Design review: a minibinder against methionine--tRNA ligase

Target sequence, possibly a single domain of the enzyme: MKYAPIKPEITFDDFAKVDIRVGKIVEVSEVAKSDKLMKLTVDFGDHTRSILAGIKQERDDPKEIEGKQALFVVNLPERKMAGEVSQGMLFDIGYEDKLQPCLACPENEMPNGARAG

Starting binder, 92 residues: SLSEYGVDPDKVYDELMDLLKNKKLSKEQEQEVLDFLREFAGDKIEGFIERDKNVALVVEDAMFFIIHFQPKEIVQEFYERLDKLVKYLKSQ

In silico complex, binder last:
Amino acid sequence: MKYAPIKPEITFDDFAKVDIRVGKIVEVSEVAKSDKLMKLTVDFGDHTRSILAGIKQERDDPKEIEGKQALFVVNLPERKMAGEVSQGMLFDIGYEDKLQPCLACPENEMPNGARAG
Amino acid sequence: SLSEYGVDPDKVYDELMDLLKNKKLSKEQEQEVLDFLREFAGDKIEGFIERDKNVALVVEDAMFFIIHFQPKEIVQEFYERLDKLVKYLKSQ
């Protein structure tokens, strides 16, 4: 198994700029214009976001992740694709290493909106 | 927002996907689209080509990467040039 090379060194200030939160995936809905994207409705405790994720082809039923908690980057600029708006980014494990991707999940249930890192 | 790109991104996306999904492009024209995306996605395009079952899916992955991970100025240039490419391909 060959993994992607380790990225160049960063500072703590670089790491500290990224805001990563636990979010609960409360709904996974279709993006009619896309064969790759699903729209996640994600509960962060004090607010909810819509987040696009390229997971449609990764599993037989993408809705199986409804009810799961996962990690999301929440301080990226809002972007639009396929007629939908995305307000964050889902962490995947394995995508860059050509593995079957999976969610990055907290070990135990945590309060929605809890910060990682 | 949409206006900051100088073109309508939803229209450009819809027109490109129509060309790709409804098999309106030759294999050579599909390669032109992939070569264009490589300018903006770099080596990532090769990973998408390996992973995805068809060109339309490769294009969706590449556009997702470009739109969400590149600076807004690069995304603006991408949409402006993509719009021109799509119009050219439609005229063939």

The site took in two target loops, A32 to L37 and the stretch around R79 to G83, along with L52, S86, M89 and a patch formed by Y95, E96 and K98. The binder's helix 1 lay against target K33 and A82, helix 3 faced the Y95 patch, and helix 4 ran from target S34 to R79. No experiment stands behind the structures or binding outcomes described here; all are predictions. Each round was compared with the baseline, the best design up to that point.

Round 1 introduced Y13F/H68Q, following which predicted binding was essentially unaltered. In helix 1, F13 still packed on target K33 and A82 but lacked the tyrosine's hydrogen bond to the K33 backbone and its contact with M81. In helix 4, Q68 only grazed the target, where histidine had rested on R79 and M81. These contacts seemed dispensable in the starting design, which remained the baseline.

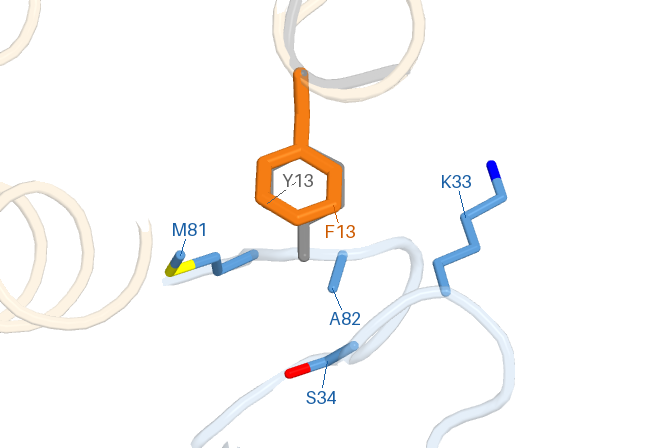
Y13F beside target K33, S34, M81 and A82, with the old side chain gray, the new one orange and target residues blue. Dashes in these pictures mark polar contacts in a single prediction; the description keeps to bonds found in a majority of the models.

With E60Q/H68Y introduced in round 2, binding was predicted to weaken. Both positions lay in helix 4. Q60 kept the hydrogen bonds to target S34 and the D35 backbone but stopped packing on S34 and K36, while Y68 left R79 and M81 for new hydrogen bonds around S86. Removing a negative charge near target K36 may have cost more than it relieved beside D35, though the tyrosine could also have been responsible. Neither change was kept.

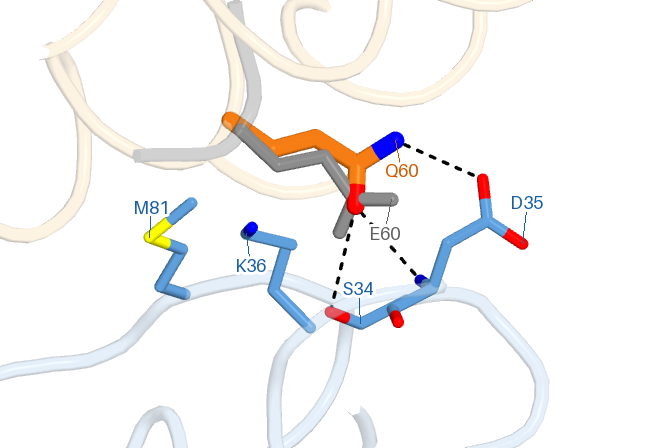
E60Q with target S34, D35, K36 and M81.

Round 3, D14W/A56R, gave a better predicted binder. W14 in helix 1 gave up the aspartate's salt bridge to target K33 and spread across K33, A82 and G83, a broad ring plausibly suiting a surface of small residues and lysine methylenes. In helix 4, where alanine had made no lasting contact, R56 bonded to the target K33 backbone and paired with D35, which binder K21 released. Either change could have supplied the gain, and both entered the baseline.

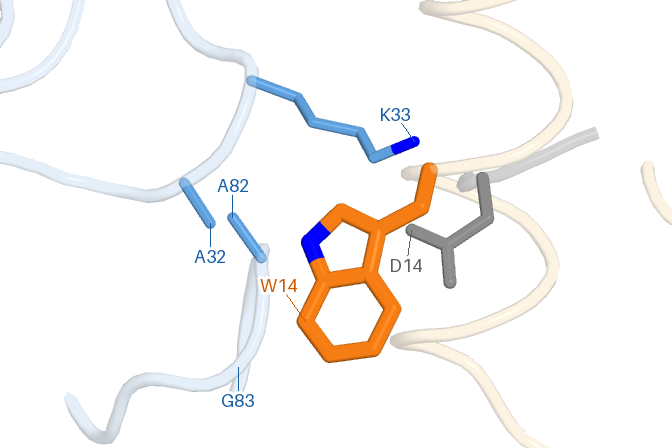
D14W with target A32, K33, A82 and G83.

Under H68M/Q70W in round 4, modelled binding was better. The histidine had been lying on target R79 and M89; M68 packed on R79, M81 and S86, perhaps because a flexible, nonpolar chain fitted that space more closely. W70, in the loop after helix 4, simply kept the glutamine's main-chain hydrogen bond to target R79. Binder W14 also reached target A32. The two changes were carried forward together.

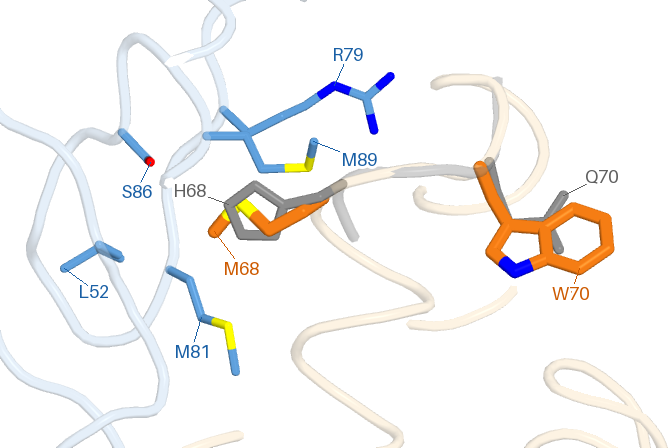
H68M/Q70W with target L52, R79, M81, S86 and M89.

Round 5 examined I67F/K72D, and the result was a large predicted loss relative to the baseline. F67 in helix 4 still touched target M81, but the main-chain hydrogen bond to R79 was gone, suggesting that the ring had displaced the backbone. D72 in helix 5 formed a salt bridge to target R79, which the lysine had scarcely reached. That favorable pairing did not rescue the variant, and it was dropped.

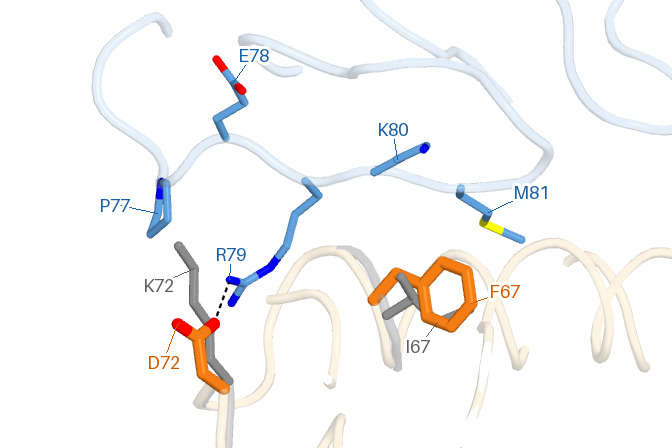
I67F/K72D with target P77, E78, R79, K80 and M81.

Following R51L/P71F in round 6, predicted binding was reduced. R51 in helix 3 had packed on target Y95 and P101 and bonded to the L99 backbone; leucine touched Y95 and K98 but could offer no side-chain hydrogen bond. Loop position 71 hardly met target R79 with either residue. A poorer fit at 51 or the loss of proline's rigidity could account for the decline. The baseline stood.

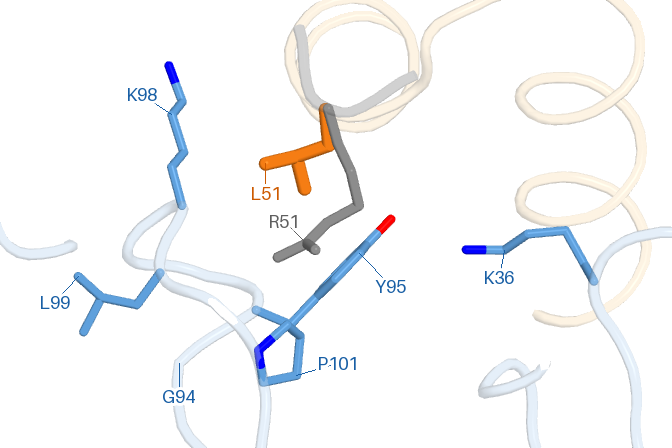
R51L with target K36, Y95, K98, L99 and P101.

When round 7 introduced K21R/F48Y, binding was expected to stay about the same. R21 reached from helix 1 to target K33 and made a salt bridge with D35, which the lysine had only brushed. Y48 in helix 3 largely lost the phenylalanine's packing on target Y95. The effects may have cancelled, or both may have been small, and neither change was adopted.

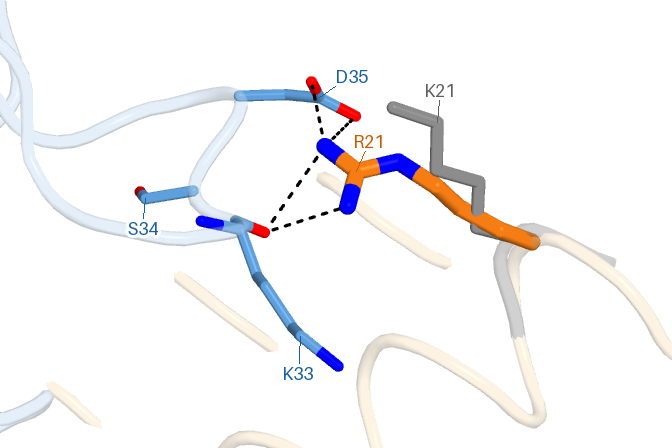
K21R with target K33, S34 and D35.

Round 8, F48W/R56G, brought no real change in predicted binding. W48 met target Y95 through a hydrogen bond in place of packing. G56 lost the salt bridge to target D35, but binder K21 took it over and also bonded to the K33 backbone. Positions 21 and 56 thus appeared able to cover for each other. The baseline kept F48 and R56.

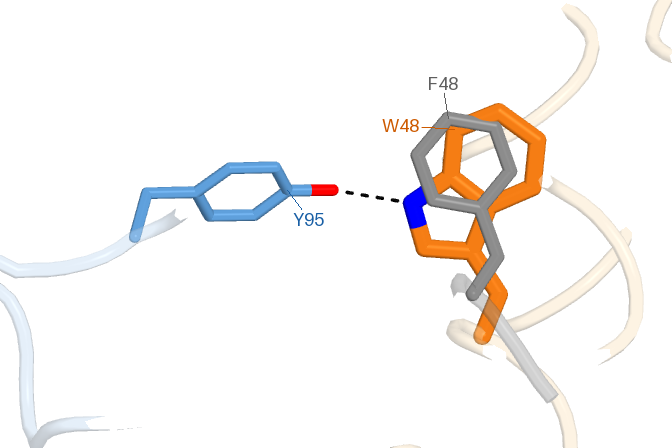
F48W with target Y95.

Under W14Y/I67D in round 9, computed binding was worse. Y14 stayed on target K33 and A82 and bonded to the A82 backbone, but lost the tryptophan's hold on A32. D67 preserved both the main-chain bond to target R79 and the contact with M81. A smaller ring at 14 and a charge set against methionine were both plausible costs, and the pair was discarded.

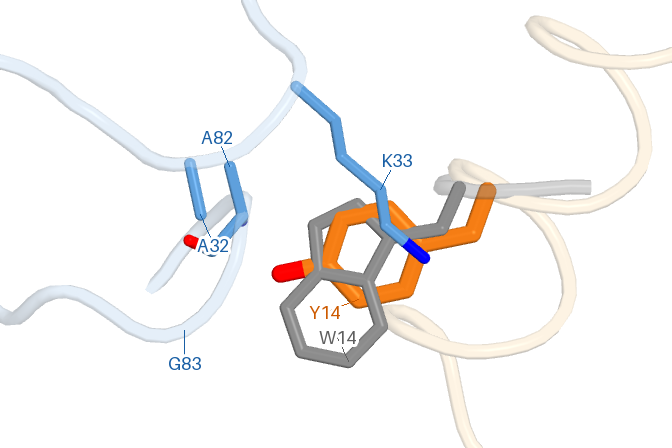
W14Y with target A32, K33, A82 and G83.

The variant examined in round 10 was K21M/E60A, and its predicted binding fell far below the baseline. It could not be placed reliably on the target, so there were no new contacts to read. K21 had been marginal, whereas E60 had bonded to target S34 and the backbone of D35 and K36. That made the alanine the likelier cause, although K21M was not tested separately. Both changes were set aside.

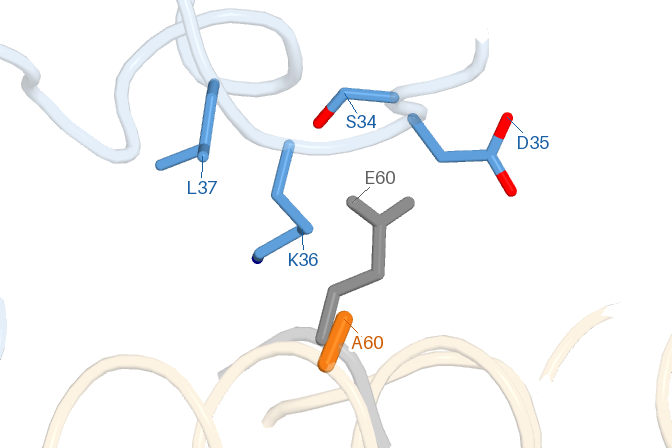
E60A with target S34, D35, K36 and L37.

Following L57M/E60N in round 11, predicted binding was greatly reduced. M57 in helix 4 kept the leucine's contacts with target K36 and Q57 but lost D35. N60 merely packed on target K36, with none of the glutamate's hydrogen bonds, and helix 1 shed contacts as well. Asparagine, shorter and uncharged, probably could not engage the loop's hydrogen-bond donors as glutamate had. The baseline was unchanged.

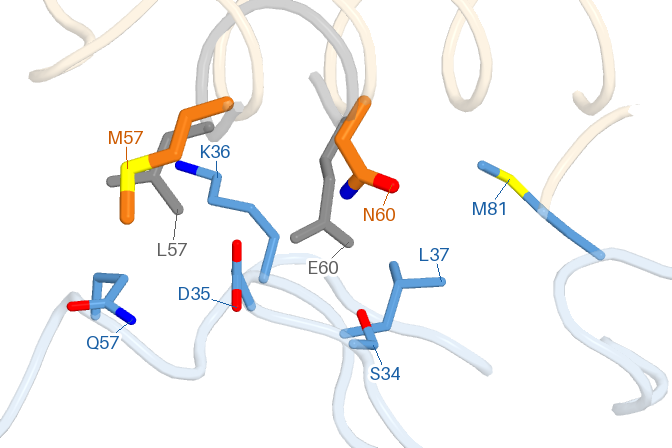
L57M/E60N with target S34, D35, K36, L37, Q57 and M81.

With K44Y/F64L introduced in round 12, binding was predicted to weaken. Y44 in helix 3 lost the salt bridge to target E96, although binder R51 picked up that partner. L64 in helix 4 still touched target L37 and M81 but no longer reached L52, and binder M68 slipped off M81. Underfilling this hydrophobic patch was a reasonable explanation, though not an isolated one. Neither change went forward.

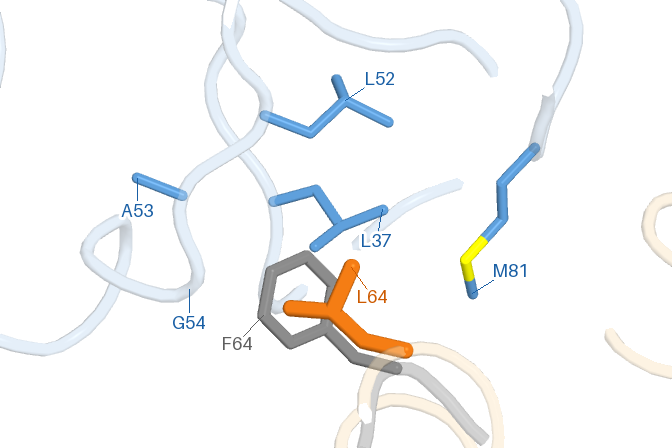
F64L with target L37, L52, A53, G54 and M81.

Round 13, D18E/F69M, gave a far worse predicted binder. E18 in helix 1 retained the salt bridge to target K33 but no longer packed against it. At the end of helix 4, F69 had covered target L76 and M89, whereas M69 found no stable contact, and binder M68 moved from target M81 and S86 to M89. The rigid ring may have organized this whole corner of the interface. The variant was dropped.

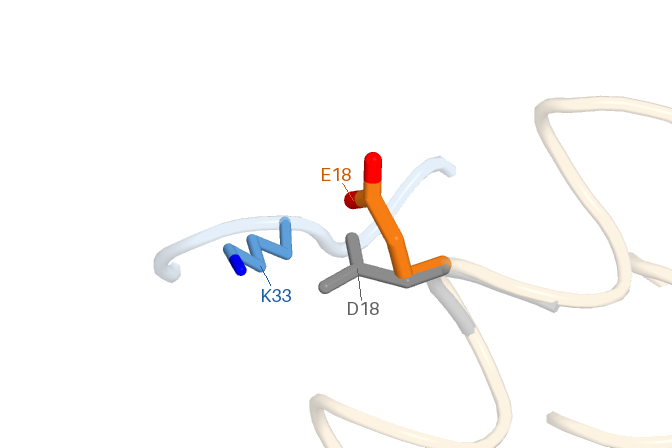
D18E with target K33.

Under R56K/W70Q in round 14, modelled binding was better. K56 kept the salt bridge to target D35 and added a hydrogen bond to the K33 backbone. Q70, the starting residue, made the same main-chain bond to target R79 as tryptophan. Binder M17 settled on target K33, while W14 left A32. The lysine may have fitted the loop better, or losing a tryptophan with no packing partner on the target may have helped. This became the baseline.

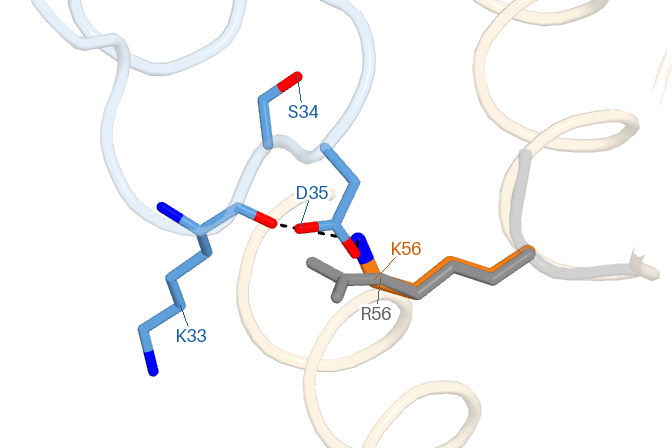
R56K with target K33, S34 and D35.

Round 15 examined R51K/E60Y, with a large predicted loss as the result. K51 stayed on target Y95 without the arginine's bond to its backbone. Y60 packed on target K36, L37 and M81 but abandoned the hydrogen bonds to S34 and D35, and helix 1 loosened around K33. As with asparagine, packing at 60 seemed a poor substitute for the glutamate's polar contacts. The baseline held.

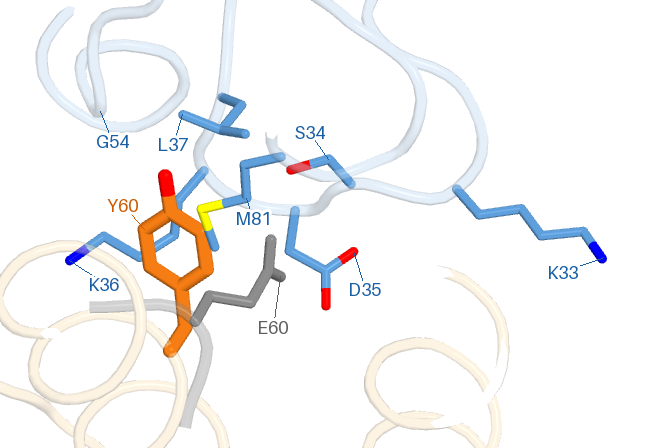
E60Y with target S34, D35, K36, L37 and M81.

Following K56E/D61F in round 16, computed binding was sharply reduced. E56 put a negative charge beside target D35, turning an attraction into a likely repulsion. F61 in helix 4 packed on target K36, G54 and Y95 but gave up the aspartate's salt bridge to K36, and binder M17 and D18 both left target K33. Each change had undone a complementary charge pair, so either could have been costly. Neither was kept.

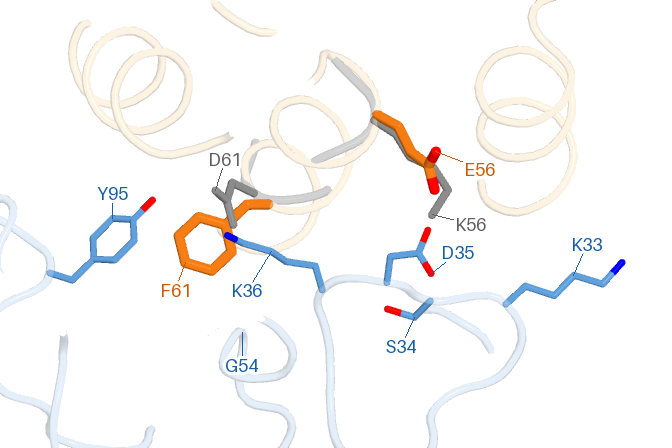
K56E/D61F with target K33, S34, D35, K36, G54 and Y95.

With Y13K/R51S introduced in round 17, binding was expected to weaken greatly. K13 touched target M81 but lost A82, and neighboring binder W14 came away from A82 and G83. S51 was left almost out of reach of target Y95. Since phenylalanine had been tolerated at 13, the ring there may have mattered more than the hydroxyl, though the short serine could share the blame. The pair was discarded.

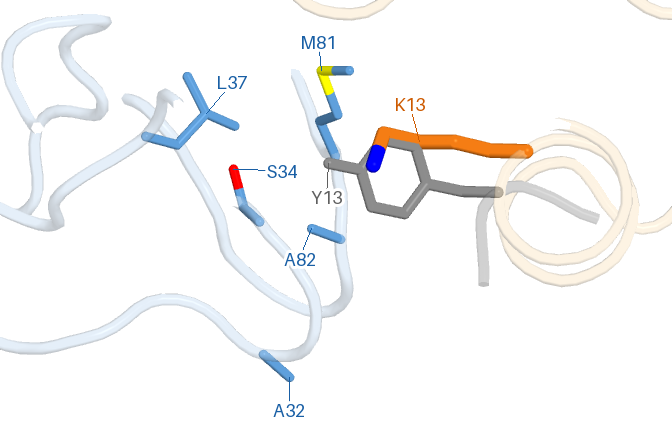
Y13K with target A32, S34, L37, M81 and A82.

Round 18, M17Q/R51Y, left predicted binding about the same. Q17 in helix 1 packed on target K33 as methionine had. Y51 lost the bond to the target Y95 backbone but packed on Y95 and K98, suggesting that a large, flat side chain could stand in for arginine without that bond. The baseline stayed as it was.

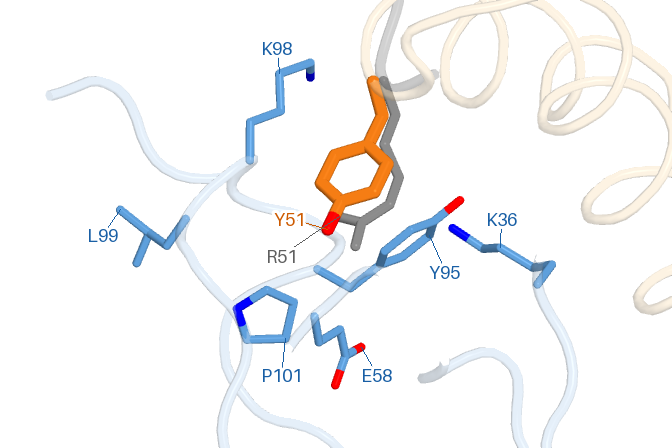
R51Y with target K36, E58, Y95, K98, L99 and P101.

The best design overall came from round 14 and differed from the start by D14W/A56K/H68M. Its interface was modelled with confidence, and it was predicted to bind far better than the starting binder.

Final sequence: SLSEYGVDPDKVYWELMDLLKNKKLSKEQEQEVLDFLREFAGDKIEGFIERDKNVKLVVEDAMFFIIMFQPKEIVQEFYERLDKLVKYLKSQ

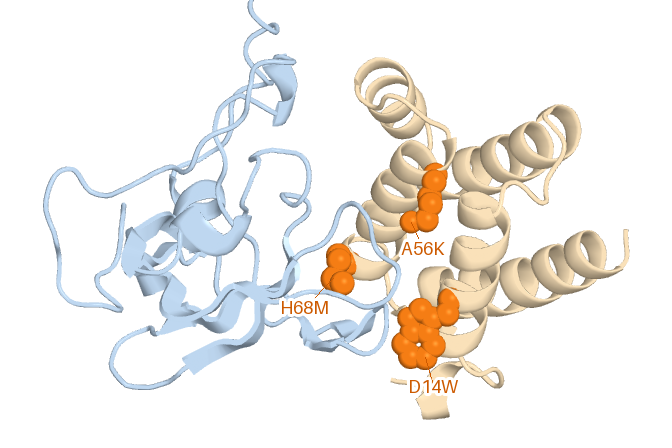
The whole final complex, with the target pale blue, the binder pale orange and the side chains that differ from the start as orange spheres.

Because changes always came in pairs, the preferences at single positions remained inferences. The predictions favored a binder whose helix 4 met the target's S34 to K36 loop with well-placed polar groups. Glutamate at 60 was the clearest case, since every variant replacing it did worse, least so with glutamine, which kept hydrogen bonds to the loop. Aspartate at 61 suited target K36, and a positive residue at 56, or one reaching from 21, suited target D35.

Farther along, the predictions favored nonpolar packing: F64 on target L37, L52 and M81, I67 and M68 around M81, and F69 on M89, with the binder's main chain free to bond to target R79. Helix 1 did best with an aromatic residue at 13 and tryptophan at 14 over target A82, and with D18 beside K33. Against target Y95, arginine or tyrosine served at 51, while binder positions 17, 21 and 48 tolerated the changes tried in at least one pairing. What the predictions counselled against was a negative charge at 56, smaller side chains at 64 or 69, a ring or an acid at 67, and trading the polar contacts at 60 and 61 for bulk.